Nanobody variants against a peptidase C39 domain-containing protein

The nanobody covered a surface of its target, a peptidase C39 domain-containing protein, built mainly from loops and a short helical stretch. Exposed phenylalanines, leucines and an isoleucine lay there alongside arginines and an acidic loop. All structures and binding effects described here were computed, and none was measured.

Target sequence: MLKVKPFRQETGYCGPASLKMVFNYYGVTKSEKELVRLTDCTLDRGVEAHRLLQAARDLGFDGFIKDFTEFEEVRKQVKERQTPVIVDWFSEDDGHYSVVVDIDEENIYLLDPEIGYVRAMRLKKFYRVWFDFPGDFLKSSDDLTIRRMMVIYPTNKE

Starting nanobody: QVQLQESGGGLVQAGGSLRLSCTTSGRTEDIMIISWFRQAPGEEREFVGAIFIEIGKADYADSVKGRFTISRDNAKNTFYLQMNSLKTEDTAVYYCAALWLDGDNDRDHALYWGQGTQVTVSS

Here is the predicted structure of the unmutated complex.
């Protein structure tokens, strides 16, 4: 399990909170309020993944967003590369960001900023809720974000 | 990979009630969202409400909130739209739609639609 310091979000700020936890894993401290401002996160829209990535790039990080991710790819990042992964999934409260800190043969382990601690989900269950879409309702299958992962890492000249 | 069939439409007086059904078949375990839409002649298709299957939470358009309720009968793979306090502006063809995501590591996904059922609310 990756040693990511837990953080409990303010209401509506799961994206900035997830980014904060990833930065902290790499030894960089940013407040949730600063990240809300830099990403233009709002209570009614939350924050788009590309806004999170751009804020990371502005702060000396880099990364990528991948859709249609399979669990083997998450396992490579988390277990082999020791890189936390941000996932966009559909929770009880709507679309939601969390940080993957471990994965095994049965479960994915999410550091969920809404509750401020690690939750385990069965892989088969997570696969069925690993989607999001803009707005209050789905208008077209073209609007789906399916199995999105975001990987953020420090930019080094090494 | 799924089929949807609406039923329960008809003619009703303003202030009355109807219950629509959406019966699902096929690979129904891969349905993630059941939504209801409606379309009056010459109008754009309008969102009515949705139920998020894994969570069991339902959301509604403001125009129907408090009057319409989505529920399900898992034993029959059937979803219901209970419509109360009907108004003439509720007259439309009502469609159920299913967001379907393949659960077996495939990139396959689709939004499936039923054929629609006519609801006519007379004054």
């Amino acid at each position: 399990m990756l040693k990511v310091k837990p953080f409990r979000q303010e209401t509506g700020y799961c994206g900035p909170a997830s980014l904060k936890m990833v930065f902290n894993y790499y030894g960089v401290t940013k407040s949730e309020k600063e990240l809300v401002r830099l990403t233009d996160c709002t209570l009614d829209r939350g924050v788009e993944a590309h806004r999170l990535l751009q804020a990371a790039r502005d702060l000396g990080f880099d990364g990528f967003i991948k859709d249609f991710t399979e669990f083997e790819e998450v396992r490579k990042q988390v277990k082999e590369r020791q890189t936390p992964v941000i996932v966009d999934w559909f929770s009880e409260d709507d679309g939601h960001y969390s940080v993957v800190v471990d994965i095994d043969e049965e479960n994915i382990y999410l550091l969920d900023p809404e509750i401020g601690y690690v939750r385990a989900m069965r892989l088969k269950k997570f696969y069925r809720v690993w989607f999001d879409f803009p707005g209050d309702f789905l208008k077209s299958s073209d609007d789906l974000t399916i199995r999105r992962m975001m990987v953020i890492y420090p930019t080094n000249k090494e | 990979q799924v089929q949807l069939q609406e039923s329960g439409g008809g003619l009703v007086q303003a202030g009355g009630s109807l219950r629509l059904s959406c019966t699902t078949s096929g690979r129904t375990e891969d349905i993630m969202i059941i939504s209801w839409f409606r379309q009056a002649p010459g109008e754009e298709r309008e969102f009515v409400g949705a139920i998020f299957i894994e969570i069991g939470k339902a959301d509604y358009a403001d125009s129907v909130k408090g009057r319409f309720t989505i529920s399900r009968d898992n034993a029959k793979n059937t979803f219901y739209l209970q419509m109360n306090s009907l108004k003439t502006e509720d007259t439309a063809v009502y469609y159920c739609a299913a967001l379907w995501l393949d659960g077996d590591n495939d990139r396959d996904h689709a939004l499936y639609w039923g054929q629609g059922t006519q609801v006519t609310v007379s004054s």

Numbering runs sequentially along each chain, without an antibody scheme. Each mutant was made from the baseline, the best design up to that point, and compared with it.

1. Arg107Trp, in CDR3, left predicted binding about the same. The arginine had rested against the target's Phe68, near the like charge of its Lys66. Tryptophan kept the Phe68 contact and removed the charge, to no net benefit, so the starting design remained the baseline.

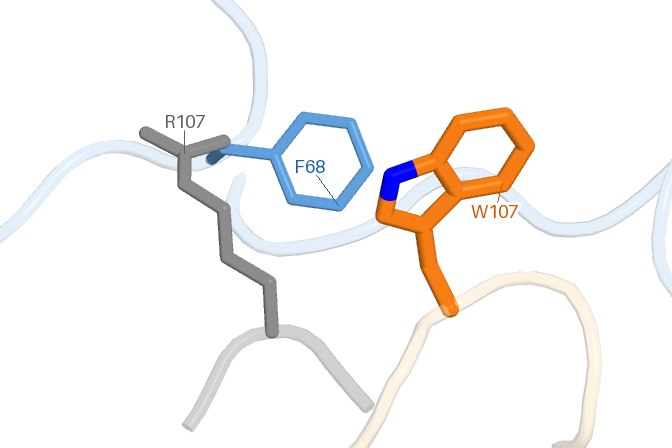
Arg107Trp beside target Phe68, with the old side chain in gray, the new one in orange and the target in blue. Here and below, any dashes link polar atoms that lie close in one sampled model; the text counts only contacts that most of the models share.

2. Met32Glu in CDR1 and Leu99Val in CDR3 together made a poorer predicted binder and were dropped. Met32 had touched the target's Arg128 and Phe131, and Leu99 its Phe131, Leu138 and Leu144. The mutant could not be placed reliably, so lost hydrophobic contact was only a possible cause, and neither swap could be singled out.

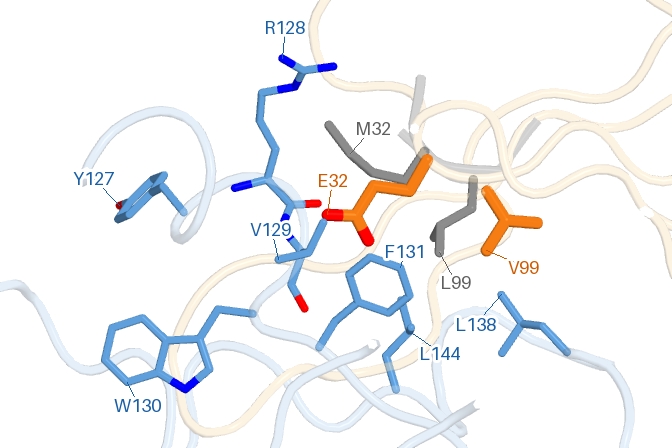
Met32Glu and Leu99Val laid onto the earlier pose, with target Tyr127 through Phe131, Leu138 and Leu144.

3. Pairing Gly103Glu with Arg107Trp, both in CDR3, made no appreciable predicted difference. Gly103 had grazed target Tyr127, whereas glutamate found no lasting partner, and position 107 traded target Phe68 for Ile146. The salt bridge to target Arg128 passed from binder Glu54 to Asp30, and backbone hydrogen bonds formed to target Ser141. Gains and losses apparently cancelled, and the baseline stood.

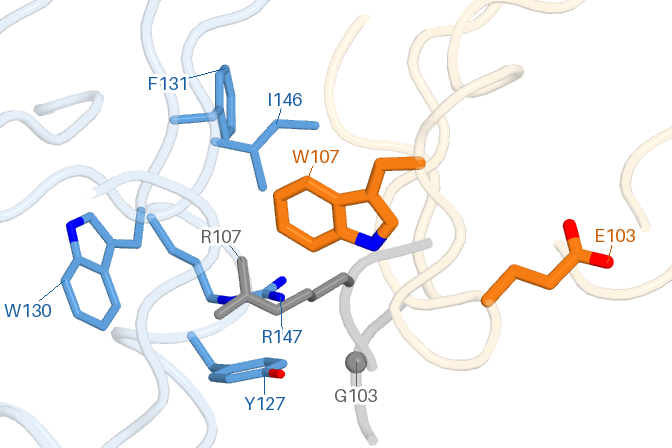
Gly103Glu and Arg107Trp with target Tyr127, Trp130, Phe131, Ile146 and Arg147.

4. With Leu101Arg in CDR3, the modelled interface deteriorated. Leucine had sat against the target's Phe131 and Ile146, and the mutant gave no trustworthy binding geometry. A long, charged side chain probably suited this nonpolar patch poorly. The swap was set aside.

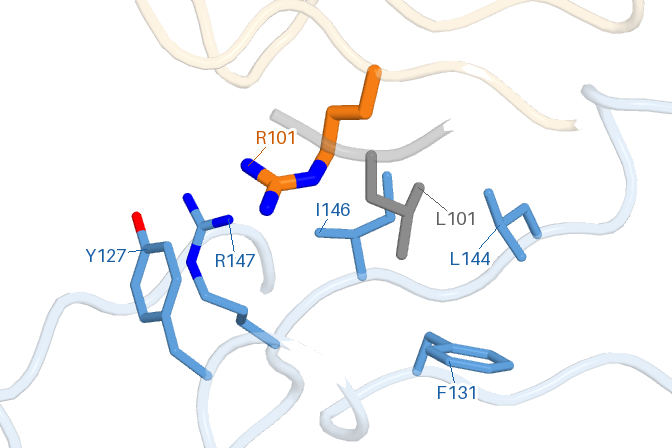
Leu101Arg with target Tyr127, Phe131, Leu144, Ile146 and Arg147.

5. Lys57Arg in CDR2, combined with Arg107Asn, brought a predicted gain, and both entered the baseline. Lysine had only brushed target Glu92, while arginine lay against Asp93 and hydrogen-bonded to the backbone of both residues. Its guanidinium group offers several donors, which plausibly suited this acidic loop. Asn107 kept contact with target Phe68 without placing a positive charge near Lys66. The contributions of the two swaps were not separated.

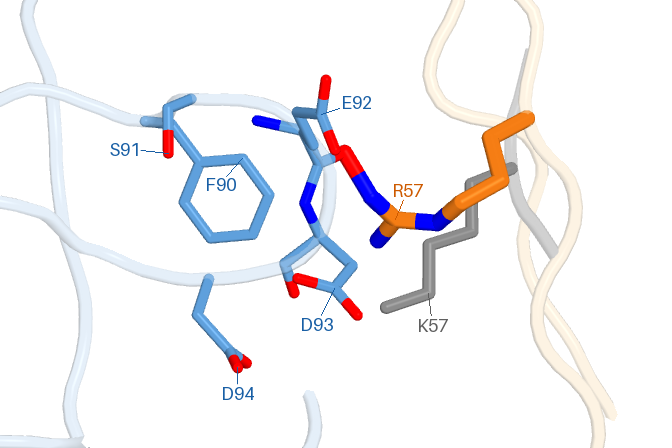
Lys57Arg beside target residues Phe90 through Asp94.

6. Gly103Leu improved the modelled interface and was kept. Where glycine had scarcely reached target Tyr127, leucine leaned on both Tyr127 and Arg128 in the helix. Binder Leu101 also recovered a contact with target Ile146 that had lapsed in mutant 5. Since glutamate had found no partner here, the benefit probably came from nonpolar bulk, which can cover an aromatic ring and an arginine's aliphatic stem.

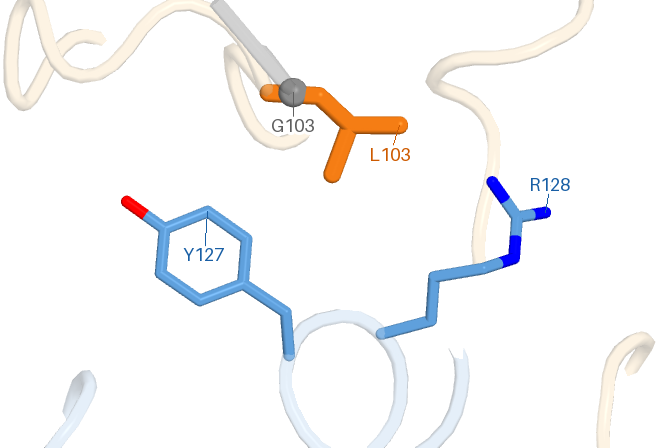
Gly103Leu beside target Tyr127 and Arg128.

7. Leu99Val with Leu101Ile yielded a better predicted binder, which became the baseline. The partners on the target were unchanged: Leu138 and Leu144 for position 99, Phe131 and Ile146 for position 101. Elsewhere, binder Ile33 gained contact with target Phe133. Binder Asn107 lost a hydrogen bond to target Arg147, while Asp106 formed a salt bridge to that arginine and came close to target Glu70. The beta-branched side chains may have seated CDR3 differently, though this mutant could not divide the credit.

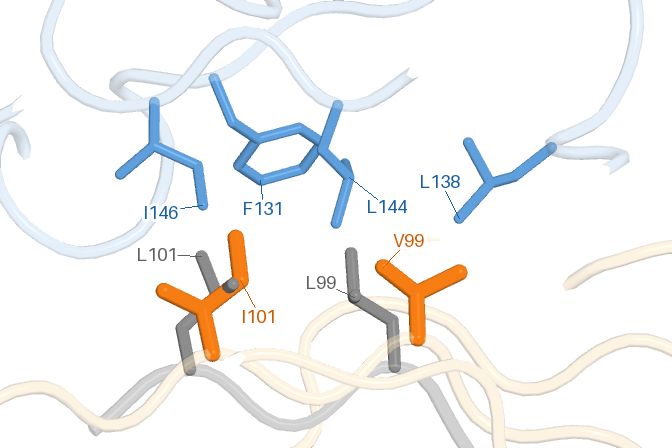
Leu99Val and Leu101Ile with target Phe131, Leu138, Leu144 and Ile146.

8. Asp106Pro, in CDR3, was predicted to stabilize the complex and was carried forward. It gave up the salt bridge to target Arg147 but removed a negative charge from beside target Glu70. Proline nestled against the target's Phe68 and Arg147, and binder Leu103 gained a backbone hydrogen bond to Arg147. Relief of repulsion, new packing and a stiffer loop could each have helped outweigh the lost ion pair.

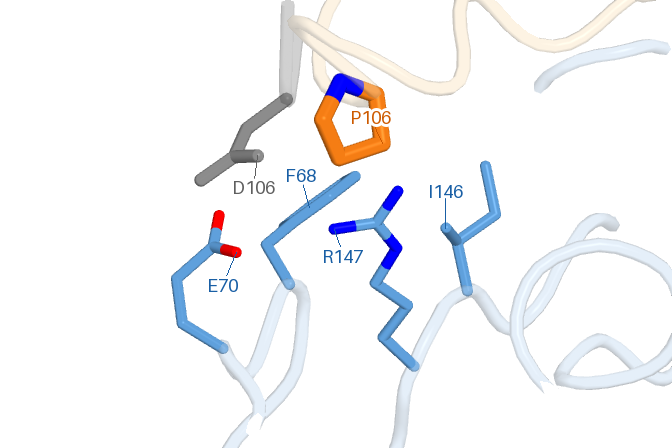
Asp106Pro among target Phe68, Glu70, Ile146 and Arg147.

9. Asn107Arg plus His109Tyr, both in CDR3, came out level in predicted binding, so neither was adopted. Position 107 still touched target Phe68, and tyrosine met the same target residues as histidine: Phe68, Ser141, Leu144 and Ile146. Binder Ile101 lost a contact with target Leu144. That arginine could return at 107 without net cost hinted that Lys57Arg had mattered more in mutant 5.

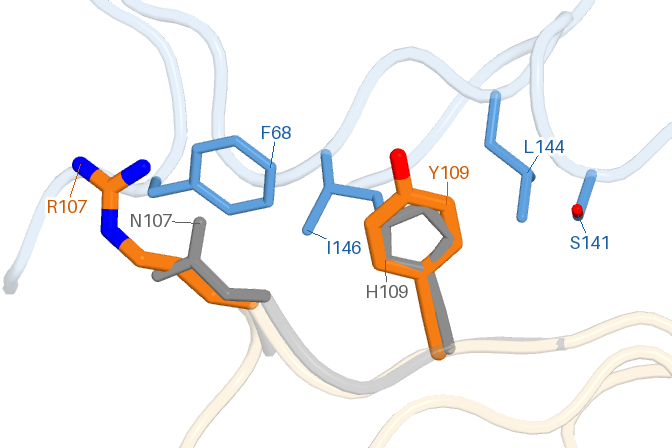
Asn107Arg and His109Tyr with target Phe68, Ser141, Leu144 and Ile146.

10. Ile101Leu caused a large predicted loss, and isoleucine stayed. Leucine still reached the target's Phe131 and Ile146 but no longer its Leu144. Binder Pro106 stopped resting on target Phe68 and Arg147, and the backbone hydrogen bond to Arg147 shifted from Leu103 to Pro106. Because the two side chains are isomers, shape was the likely cause, with isoleucine's branching perhaps supporting the neighbouring loop in this baseline.

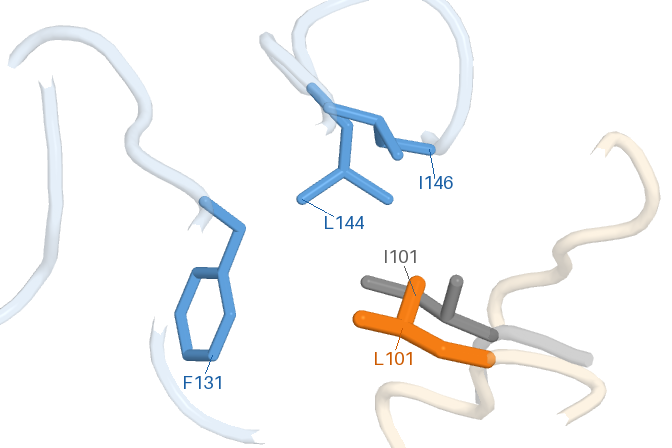
Ile101Leu against target Phe131, Leu144 and Ile146.

11. Leu111Met, in CDR3, was predicted to be roughly neutral and was not retained. Leucine had skimmed target residues Leu138 through Ser141, and methionine settled on Ser140. Meanwhile, binder Ile33 lost target Phe133 and binder His109 lost target Leu144, which may have offset the new contact.

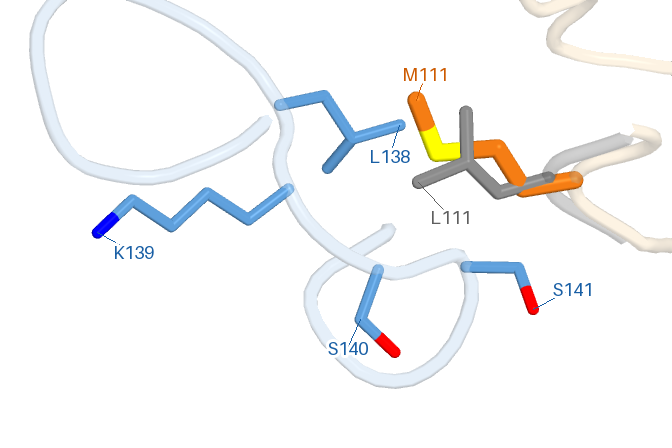
Leu111Met beside target Leu138, Lys139, Ser140 and Ser141.

12. Met32Phe together with His109Tyr gave a far poorer predicted binder, leaving the baseline in place. Both positions kept their partners. However, binder Ile33 and Ile101 parted from target Phe133 and Phe131, respectively, and the backbone hydrogen bond to target Arg147 moved from Leu103 to Pro106. Tyr109 had been tolerated in mutant 9, so crowding by a rigid ring at 32 seemed plausible, although Met32Phe was never tested alone.

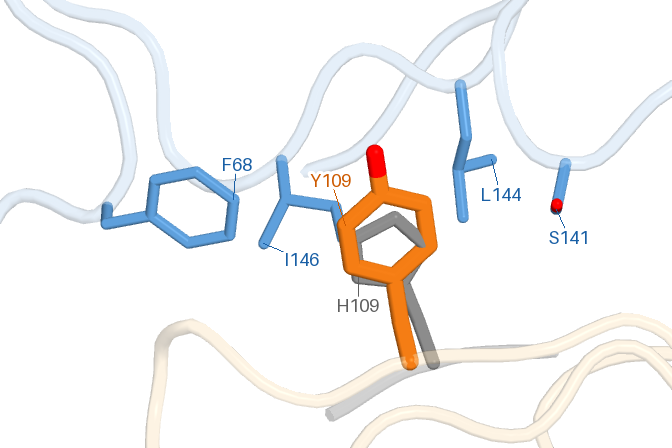
His109Tyr with target Phe68, Ser141, Leu144 and Ile146.

13. When Val99Leu was combined with His109Tyr, the modelled interface deteriorated sharply, and both were discarded. Leucine added a contact with target Phe131, and tyrosine kept histidine's partners. Yet binder Ile101 lost target Leu144, Ile33 lost target Phe133, and Leu103 again ceded its backbone hydrogen bond to Pro106. The larger residue at 99 may have displaced its neighbours, but a contribution from tyrosine could not be excluded.

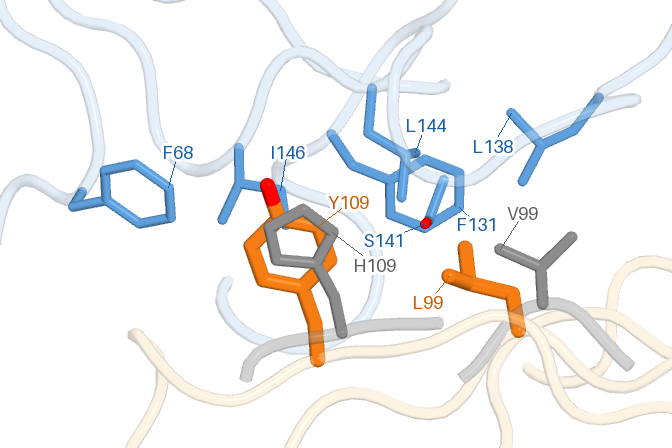
Val99Leu and His109Tyr with target Phe68, Phe131, Leu138, Ser141, Leu144 and Ile146.

14. Ile55Leu in CDR2 and Pro106Ile were jointly predicted to destabilize the complex, and the baseline held. Leu55 met the target's Phe90 and Ser91 more fully than isoleucine had, and Ile106 added target Glu70 to proline's partners. Against this, binder Ile101 came away from target Leu144, and Asn107 from target Phe68. Losing proline's backbone restraint was one possible explanation, though neither swap was isolated.

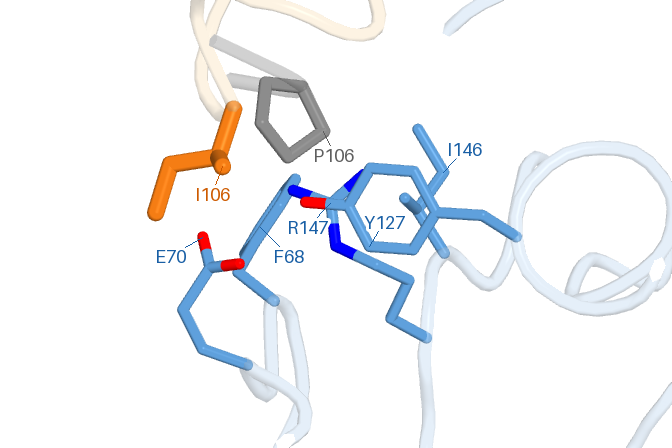
Pro106Ile with target Phe68, Glu70, Tyr127, Ile146 and Arg147.

15. Met32Glu alone produced a large predicted loss and was rejected. Like methionine, glutamate touched the target's Arg128 and Phe131. It even formed a salt bridge with Arg128, to which binder Ile31 gained a backbone hydrogen bond. These contacts did not explain the result. One inference was that stripping water from a carboxylate beside Phe131 cost more than the salt bridge returned.

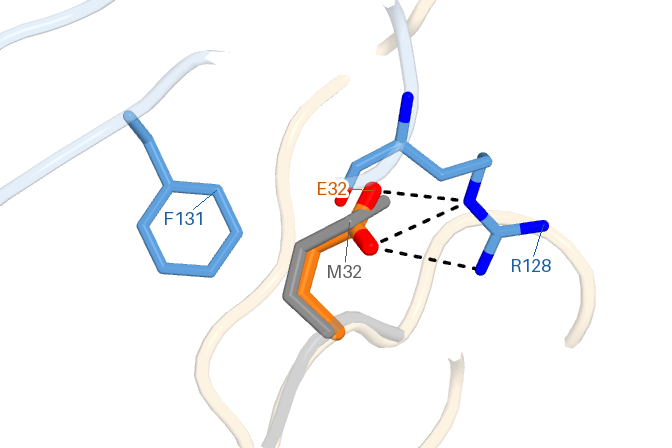
Met32Glu beside target Arg128 and Phe131.

The best design overall was mutant 8, carrying Lys57Arg, Leu99Val, Leu101Ile, Gly103Leu, Asp106Pro and Arg107Asn. It was a far better predicted binder than the start, and its interface was modelled with confidence.

Final nanobody: QVQLQESGGGLVQAGGSLRLSCTTSGRTEDIMIISWFRQAPGEEREFVGAIFIEIGRADYADSVKGRFTISRDNAKNTFYLQMNSLKTEDTAVYYCAAVWIDLDNPNDHALYWGQGTQVTVSS

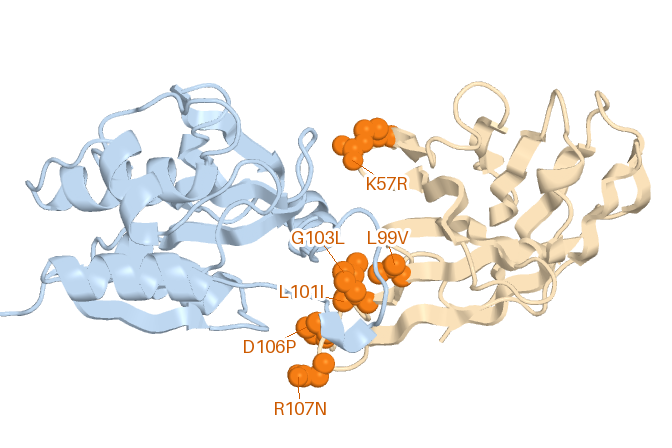
The whole final complex, with the target in pale blue, the binder in pale orange and side chains that differ from the start as orange spheres.

The predictions favored closely fitted nonpolar side chains over the target's Phe131, Leu138, Leu144 and Ile146. On the binder, Ile101 and Met32 had the clearest support, while the case for a small valine at 99 rested on paired swaps. Nearby, they favored leucine at 103 against the target helix and proline at 106 against target Phe68 and Arg147. Binder Ile33, Phe37, Phe47 and Phe52 covered further target phenylalanines but were never varied.

Charge appeared best placed at the polar sites: binder Arg57 hydrogen-bonded to the acidic loop and paired with target Asp94, and the unvaried Glu54 paired with target Arg128. Binder positions 107 and 111 tolerated the alternatives tried, and tyrosine at 109 showed no advantage over histidine. The predictions argued against glutamate at 32, arginine at 101, aspartate at 106 and, less certainly, extra bulk at 32 or 99. Within the final CDR3, even leucine in place of Ile101 was strongly disfavored.